Side-chain recognition at an antibody interface with a Prevotellaceae sorting domain

The target is a secretion system C-terminal sorting domain-containing protein from Prevotellaceae, possibly a single domain of it: MRMPSATQVAADYEDRVVTVGISRYTGNVQVYVYDANGIVVGYTVSSISGSGTVTLDTSNLPQGDYTLCIILDNATYSGEFLI

The starting binder is an antibody Fv with a heavy chain (HC) and a light chain (LC): VH: EVQLQQSGVELVRAGSSVKMSCKASGYTFTDYIMNWVKQRPGQGLEWIGYNYAGYGMTAYNEKFKGKTTLTVDKSSSTAYMQLRSLTSEDSAVYFCARSYYEDDKTIIDYWGQGTTLTVSS VL: DIQMTQIPSSLSASLGDRVSISCRASQDIENELNWYQQKPDGTIKLLIYFASKLHSGVPSRFSGSGSGTDYSLTISNLEQEDIATYFCQQLYNVPFTFGGGTKLEIK

In silico complex, binder last:
Amino acid sequence: MRMPSATQVAADYEDRVVTVGISRYTGNVQVYVYDANGIVVGYTVSSISGSGTVTLDTSNLPQGDYTLCIILDNATYSGEFLI
Amino acid sequence: EVQLQQSGVELVRAGSSVKMSCKASGYTFTDYIMNWVKQRPGQGLEWIGYNYAGYGMTAYNEKFKGKTTLTVDKSSSTAYMQLRSLTSEDSAVYFCARSYYEDDKTIIDYWGQGTTLTVSS
Amino acid sequence: DIQMTQIPSSLSASLGDRVSISCRASQDIENELNWYQQKPDGTIKLLIYFASKLHSGVPSRFSGSGSGTDYSLTISNLEQEDIATYFCQQLYNVPFTFGGGTKLEIK
């Protein structure tokens, strides 16, 4: 999964790590990973001041379809990726 | 020629759901973002969210996250917006609007004609 | 959310006039601002993007200017077809918020 870098929120999956890049934002960020059945299988929360990155280790997740959900104070992003 | 053709007028009862469509033509659907915008009578415009079909990405204005679901059908180049648990506050004209990035900045360039939704009690 | 304050809310002018519409953002939006025209039949079209760049097919009597928090749309040599409501929108951060609109009438 690769989101365009021009968005306020960009995400990439590589080497068993989800990396979320956030710009133009100050506040808490919640990152969820859901499996194909809609079950939360990954979660992290971070604090961002202006810009920053959030990572989530997926090394323990089996191959399959997943949904990434990124929650900011004023917006929610979601996207699908394959492990 | 870029065209965004929206579905017709909707008259629905409060508490129900509605799904409206925006059919795109004249460009490669998966290369662009489809935005949705609400306009209530005598009120300004509100950005609801977007779907970026080529990346499988959806973004929601948090104000509309629980109200709306944005989907696409790539094979028909059609974007959809479903509104649930309708109230009179949802009565509005809803526009789809295409956007893309240039120099890492967003440009919304073409708009559909709008779909009028009236919610009755 | 970035607040967009648009003034005036309505404007009455004569054919041939030069008019300006102001849009102020609650923070620096780095010229990531569009101007739109909504005709009386409800159709919406892009006029200006990146604060000052004219969209293809838009008459050159439309121009945009400004930077930082303060932006304006100018219509020179006003024509009958310019009867519309004009909106600004910031595209710097989601949610992509709009100004309240300016209804332009020809007297």

Numbering runs sequentially along each chain, and residues without an HC or LC label belong to the target. All complexes described here are computer models, and every binding outcome is a prediction drawn from them, not a measurement.

The site combines the target's N-terminal segment, a loop around N74, the strand from A75 to E80, and R24 on another strand. HC T58 and HC Y60 form backbone hydrogen bonds with S78 and T76, while HC E62 and HC K65 engage the N74 and T76 region. HC Y52, HC Y55, HC M57 and HC Y101 lie against the N-terminal segment. The light chain meets N74 through CDR-L3, and R24 through both CDR-L3 and a salt bridge from LC E32. This design is the first baseline, the best design so far, on which each step is built and against which it is judged.

The first step is LC Y92Q, in CDR-L3, and predicted affinity is much lower. The tyrosine packs against R24 and also hydrogen-bonds to it through its own backbone. Glutamine keeps both interactions, so the contacts alone do not explain the loss. One possibility is that an aromatic face suits the flat, charged end of arginine better than a flexible amide does.

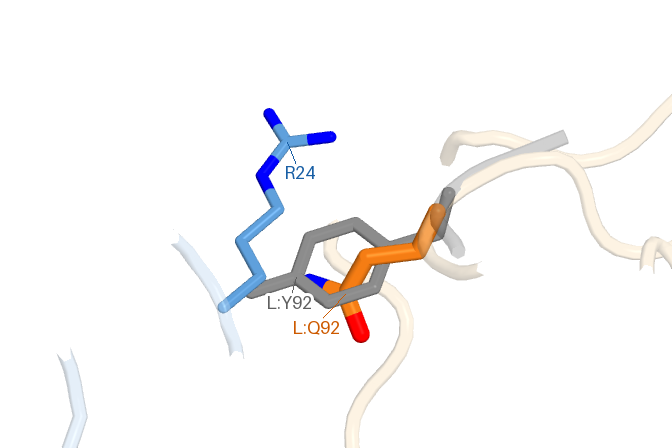
LC Y92Q beside target R24, with the old side chain in gray, the new one in orange and the target residue in blue. The close-ups each come from a single predicted structure, whose polar contacts are dashed; the text counts only contacts that most of the models share.

LC Y92L is expected to be a far weaker binder. No reliable binding arrangement emerges for this variant, so its contacts cannot be compared with those of tyrosine. The result suggests that hydrophobic bulk is not enough beside R24.

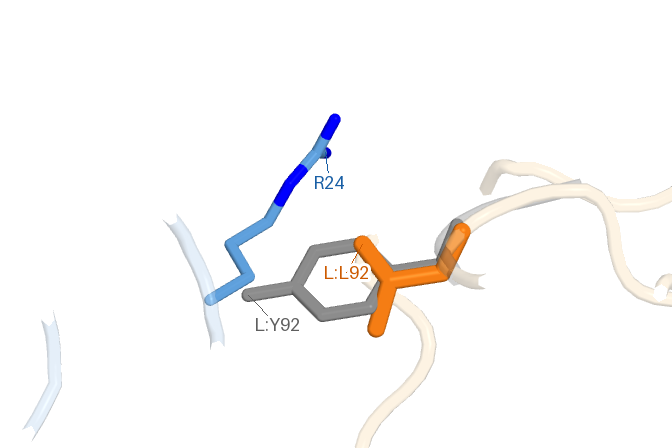
LC Y92L with target R24.

HC T58L, in CDR-H2, leaves predicted affinity essentially unchanged. Leucine preserves the backbone hydrogen bond to S78, and neighboring HC M57 picks up a contact with T7. The threonine hydroxyl appears dispensable, as is reasonable where the bond belongs to the main chain. The baseline keeps threonine.

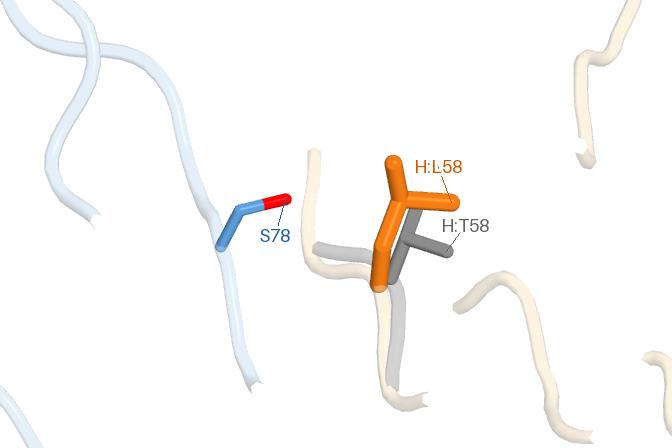
HC T58L with target S78.

For HC M57R, also in CDR-H2, the predicted effect is strongly negative. Methionine rests against M3, whereas the arginine variant yields no dependable model of the complex. A charged group is probably costly on this nonpolar surface, where it would shed water without an obvious partner to compensate.

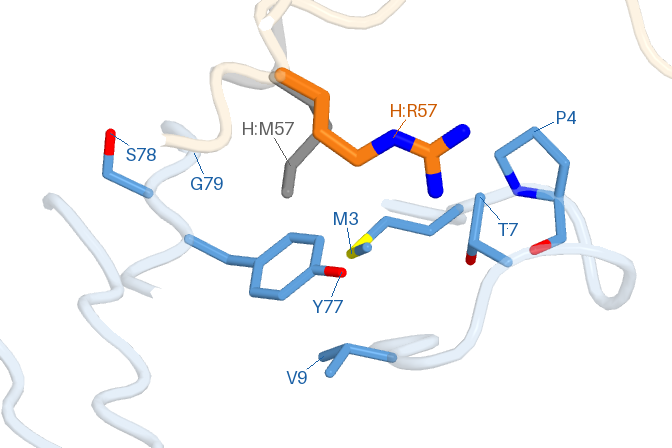
HC M57R laid onto the earlier design's pose, near target M3, V9 and Y77.

HC T58Y is expected to be a weaker binder. The backbone hydrogen bond to S78 survives, and the ring adds packing against the same serine. Extra contact is thus no guarantee of a gain. A large, rigid ring may be awkward here, although the contacts show no specific fault.

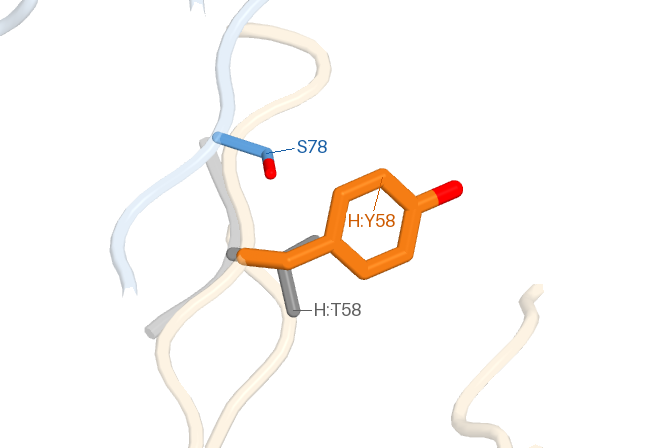
HC T58Y with target S78.

With HC G56H, in CDR-H2, predicted affinity stays about level. Glycine only grazes S78, G79 and E80, while histidine forms a backbone-to-backbone hydrogen bond with E80. The position evidently has room for a side chain, but the new bond brings no net predicted benefit, and glycine stays.

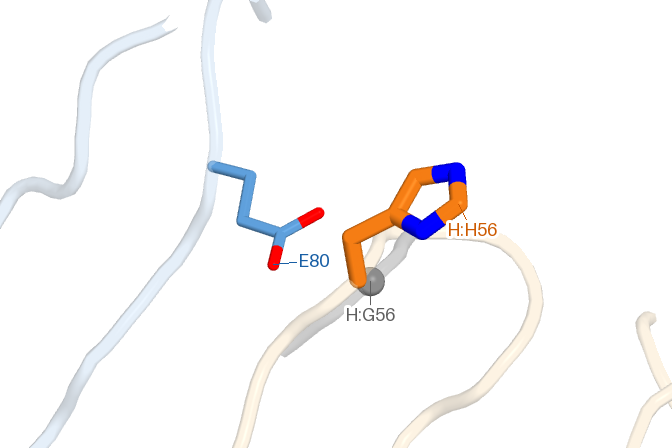
HC G56H with target E80.

HC A59T lowers predicted affinity sharply. This CDR-H2 alanine packs against Y77, between the binder residues whose backbones pair with the target strand. The threonine variant cannot be placed on the target with confidence. A plausible reading is that the space fits a methyl group and that a branched side chain disturbs the pairing on either side.

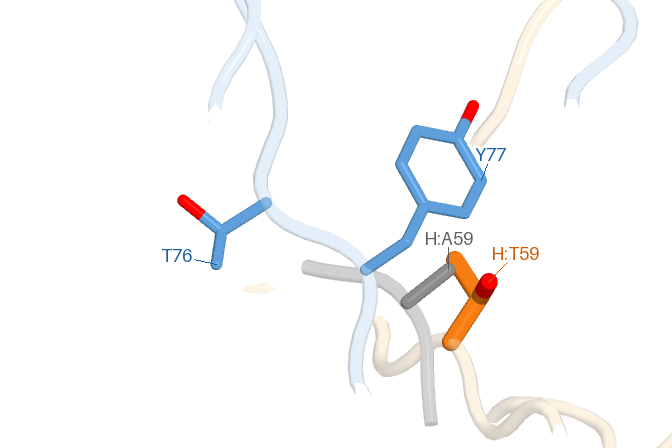
HC A59T with target T76 and Y77.

The predicted effect of HC T58Q is positive. Glutamine retains the backbone hydrogen bond to S78 and adds a side-chain hydrogen bond to that residue. Its length and polar tip probably provide what the alternatives do not: threonine is short, leucine has no polar group, and tyrosine carries its hydroxyl on a rigid ring. This variant becomes the baseline.

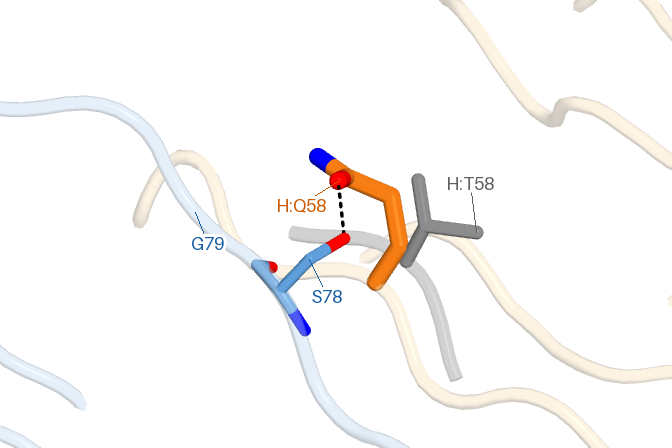
HC T58Q with target S78 and G79.

The next step combines HC G56H/M57N, and predicted affinity is lower. Histidine again makes the backbone bond to E80. In the current baseline HC M57 packs against M1, M3, A11 and S78, but asparagine only brushes M3, P4, S78 and G79. HC Y55 also loses its contact with M3, and HC Q58 its side-chain bond to S78. Since HC G56H was neutral alone, the short, polar asparagine is the likelier cause, though it is not tested separately.

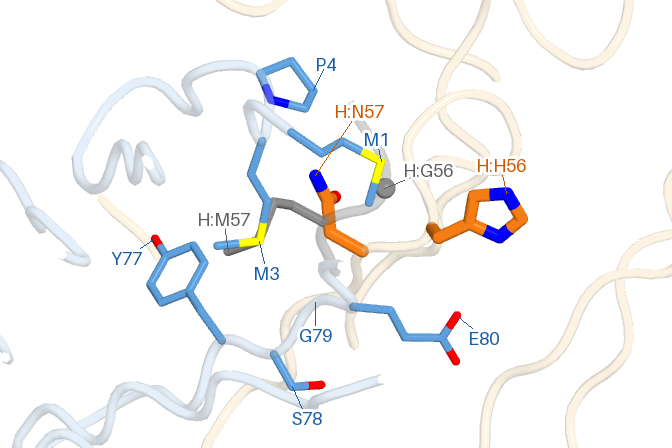
HC G56H/M57N with target M3, P4, S78 and E80.

HC G56D/Q58T is expected to be a weaker binder than the baseline. Aspartate, like glycine, makes only glancing contact with S78, G79 and E80, and the return to threonine removes the side-chain bond to S78. Undoing the earlier gain could account for the result. An acid near E80 might also be unfavorable, but this pair cannot establish that.

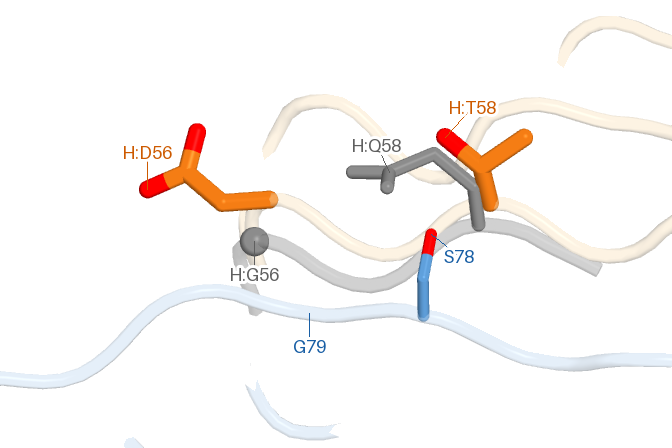
HC G56D/Q58T with target S78 and G79.

LC V94I, in CDR-L3, has a negative predicted effect. Both residues hydrogen-bond through their backbone to Q8 and N74, and the larger isoleucine additionally packs against Y77. No contact is lost, so the cause is uncertain; the extra carbon may crowd a place that valine already fills.

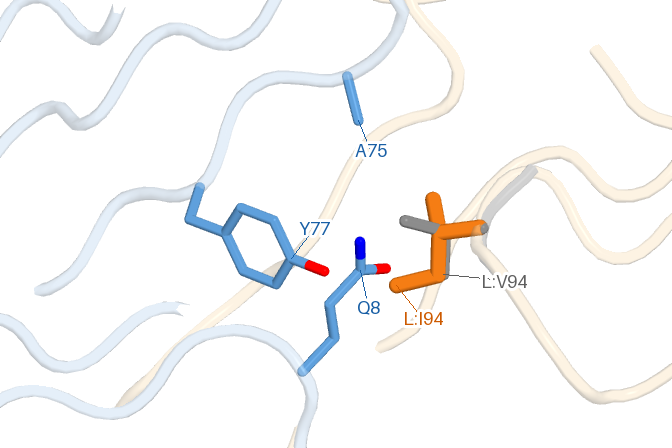
LC V94I with target Q8, A75 and Y77.

Predicted affinity is far lower for LC Y92V. Valine keeps the backbone bond and still packs against R24, so again the contacts give no direct explanation. Glutamine, leucine and valine differ in size and polarity, yet all fare badly, which points toward the tyrosine ring. Its value may lie in a cation–π interaction with R24, in supporting the loop, or in both.

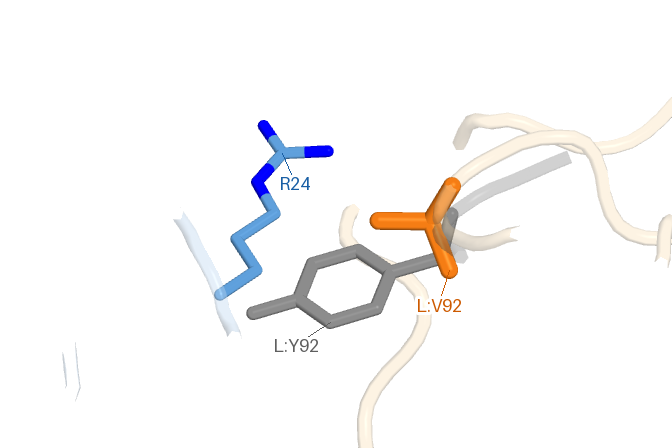
LC Y92V with target R24.

LC P95H is expected to be a weaker binder. Histidine preserves the packing that this CDR-L3 proline makes against N74 and adds a hydrogen bond to it. Proline restricts the backbone, however, and losing that restraint may cost more than the new bond returns.

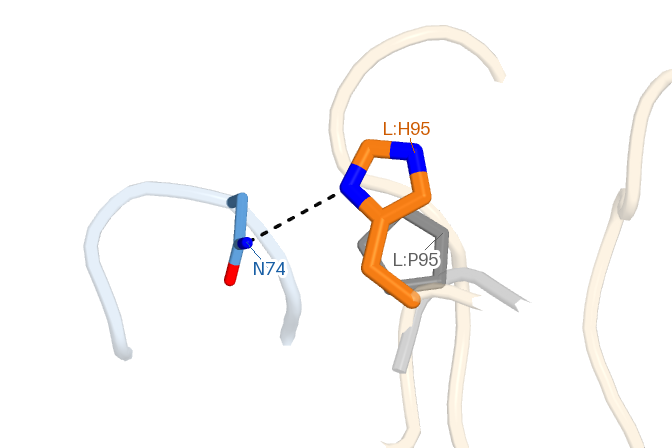
LC P95H with target N74.

HC M57F gives higher predicted affinity. Methionine contacts M1, M3, A11 and S78; phenylalanine keeps M3 and S78 and trades the others for I70 and Y77. The ring appears to fill a hydrophobic patch between the N-terminal segment and the strands, with Y77 offering an aromatic partner. The mutation joins HC T58Q in the new baseline.

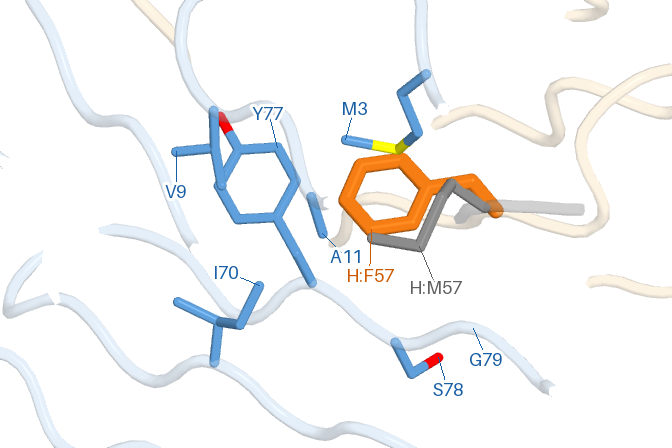
HC M57F among target M3, I70, Y77 and S78.

With HC F57L, the predicted effect is strongly negative. Leucine holds on to M3 but loses I70, Y77 and S78. Elsewhere, LC N93 and LC V94 lose their hydrogen bonds to Q8, while new packing appears between HC Y101 and P4, LC N93 and R24, and LC V94 and Y77. Leucine is nonpolar but shorter than methionine or phenylalanine, so reach and shape seem to matter as well as hydrophobicity.

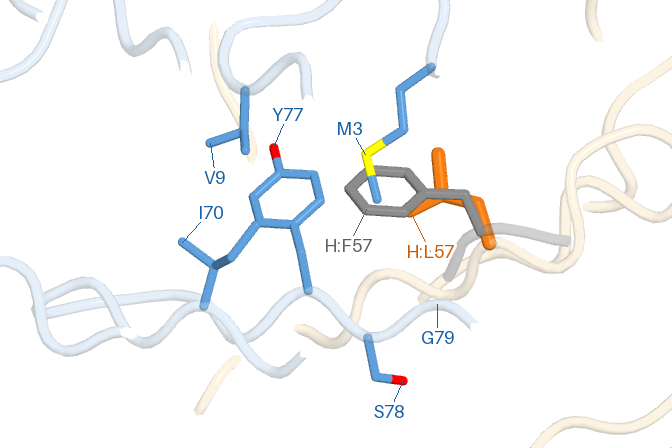
HC F57L among target M3, I70, Y77 and S78.

HC F57T is also expected to be a much weaker binder. Threonine contacts only M3 and G79, and HC Y55 loses its packing on M3. The light-chain bonds to Q8 again disappear as LC V94 gains contact with Y77. The recurrence suggests that filling this patch helps position the N-terminal segment for both antibody chains.

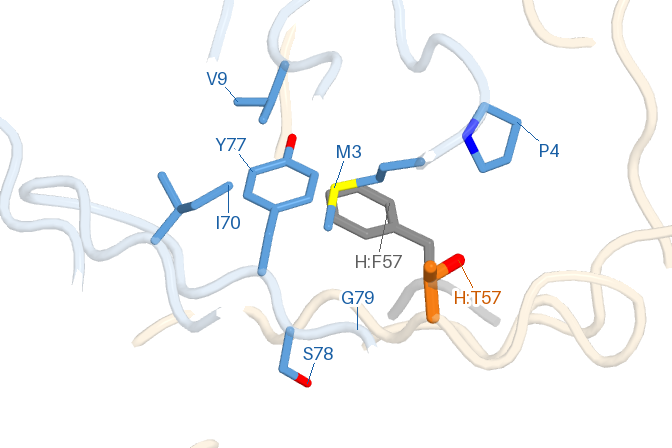
HC F57T among target M3, I70, Y77 and G79.

For HC G56N/LC F96Y, predicted affinity is higher. Asparagine touches S78, G79 and E80 as lightly as glycine does, and neither phenylalanine nor tyrosine at LC 96, in CDR-L3, makes a persistent target contact. Direct contacts therefore do not explain the gain. An effect on loop conformation or chain pairing is conceivable, but neither mutation can be credited alone. Both are carried forward.

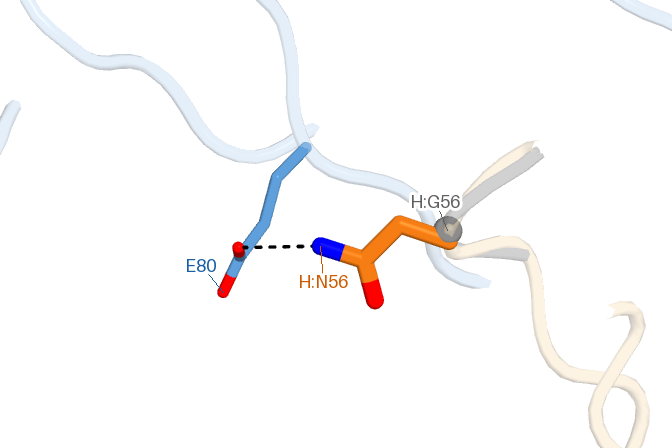
The HC G56N mutation of this pair, with target E80.

The best design overall carries HC G56N/M57F/T58Q and LC F96Y. Its predicted affinity is far higher than that of the starting Fv, and its interface is modeled with confidence, with HC F57 now also reaching V9 and A11.

Its sequence is: VH: EVQLQQSGVELVRAGSSVKMSCKASGYTFTDYIMNWVKQRPGQGLEWIGYNYAGYNFQAYNEKFKGKTTLTVDKSSSTAYMQLRSLTSEDSAVYFCARSYYEDDKTIIDYWGQGTTLTVSS VL: DIQMTQIPSSLSASLGDRVSISCRASQDIENELNWYQQKPDGTIKLLIYFASKLHSGVPSRFSGSGSGTDYSLTISNLEQEDIATYFCQQLYNVPYTFGGGTKLEIK

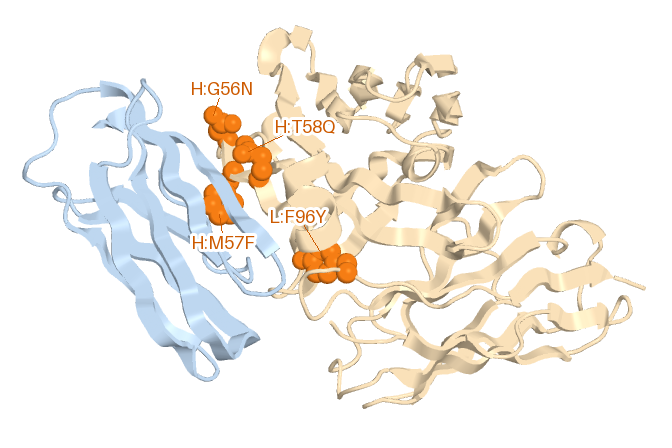
The whole final complex, with the target in pale blue, the binder in pale orange and side chains that differ from the start as orange spheres.

The predictions favor a binder that pairs its backbone with T76 and S78 and places well-fitted side chains along that pairing. HC 57 is best served by phenylalanine, spanning the patch around M3, I70 and Y77; shorter or charged residues are disfavored. HC 58 benefits from a flexible amide that reaches S78, and HC 59 prefers small alanine to threonine against Y77. On the light chain, the models favor tyrosine at LC 92 against R24, with valine at LC 94 and proline at LC 95 beside N74. Asparagine at HC 56 and tyrosine at LC 96 are supported only as a pair.

The HC tyrosines on the N-terminal segment, HC E62, HC K65 and the LC E32 salt bridge also contribute contacts, but their alternatives are untested. The predictions argue against giving up the rings at HC 57 and LC 92, and against adding bulk merely to gain a contact, as with HC T58Y, LC V94I and LC P95H.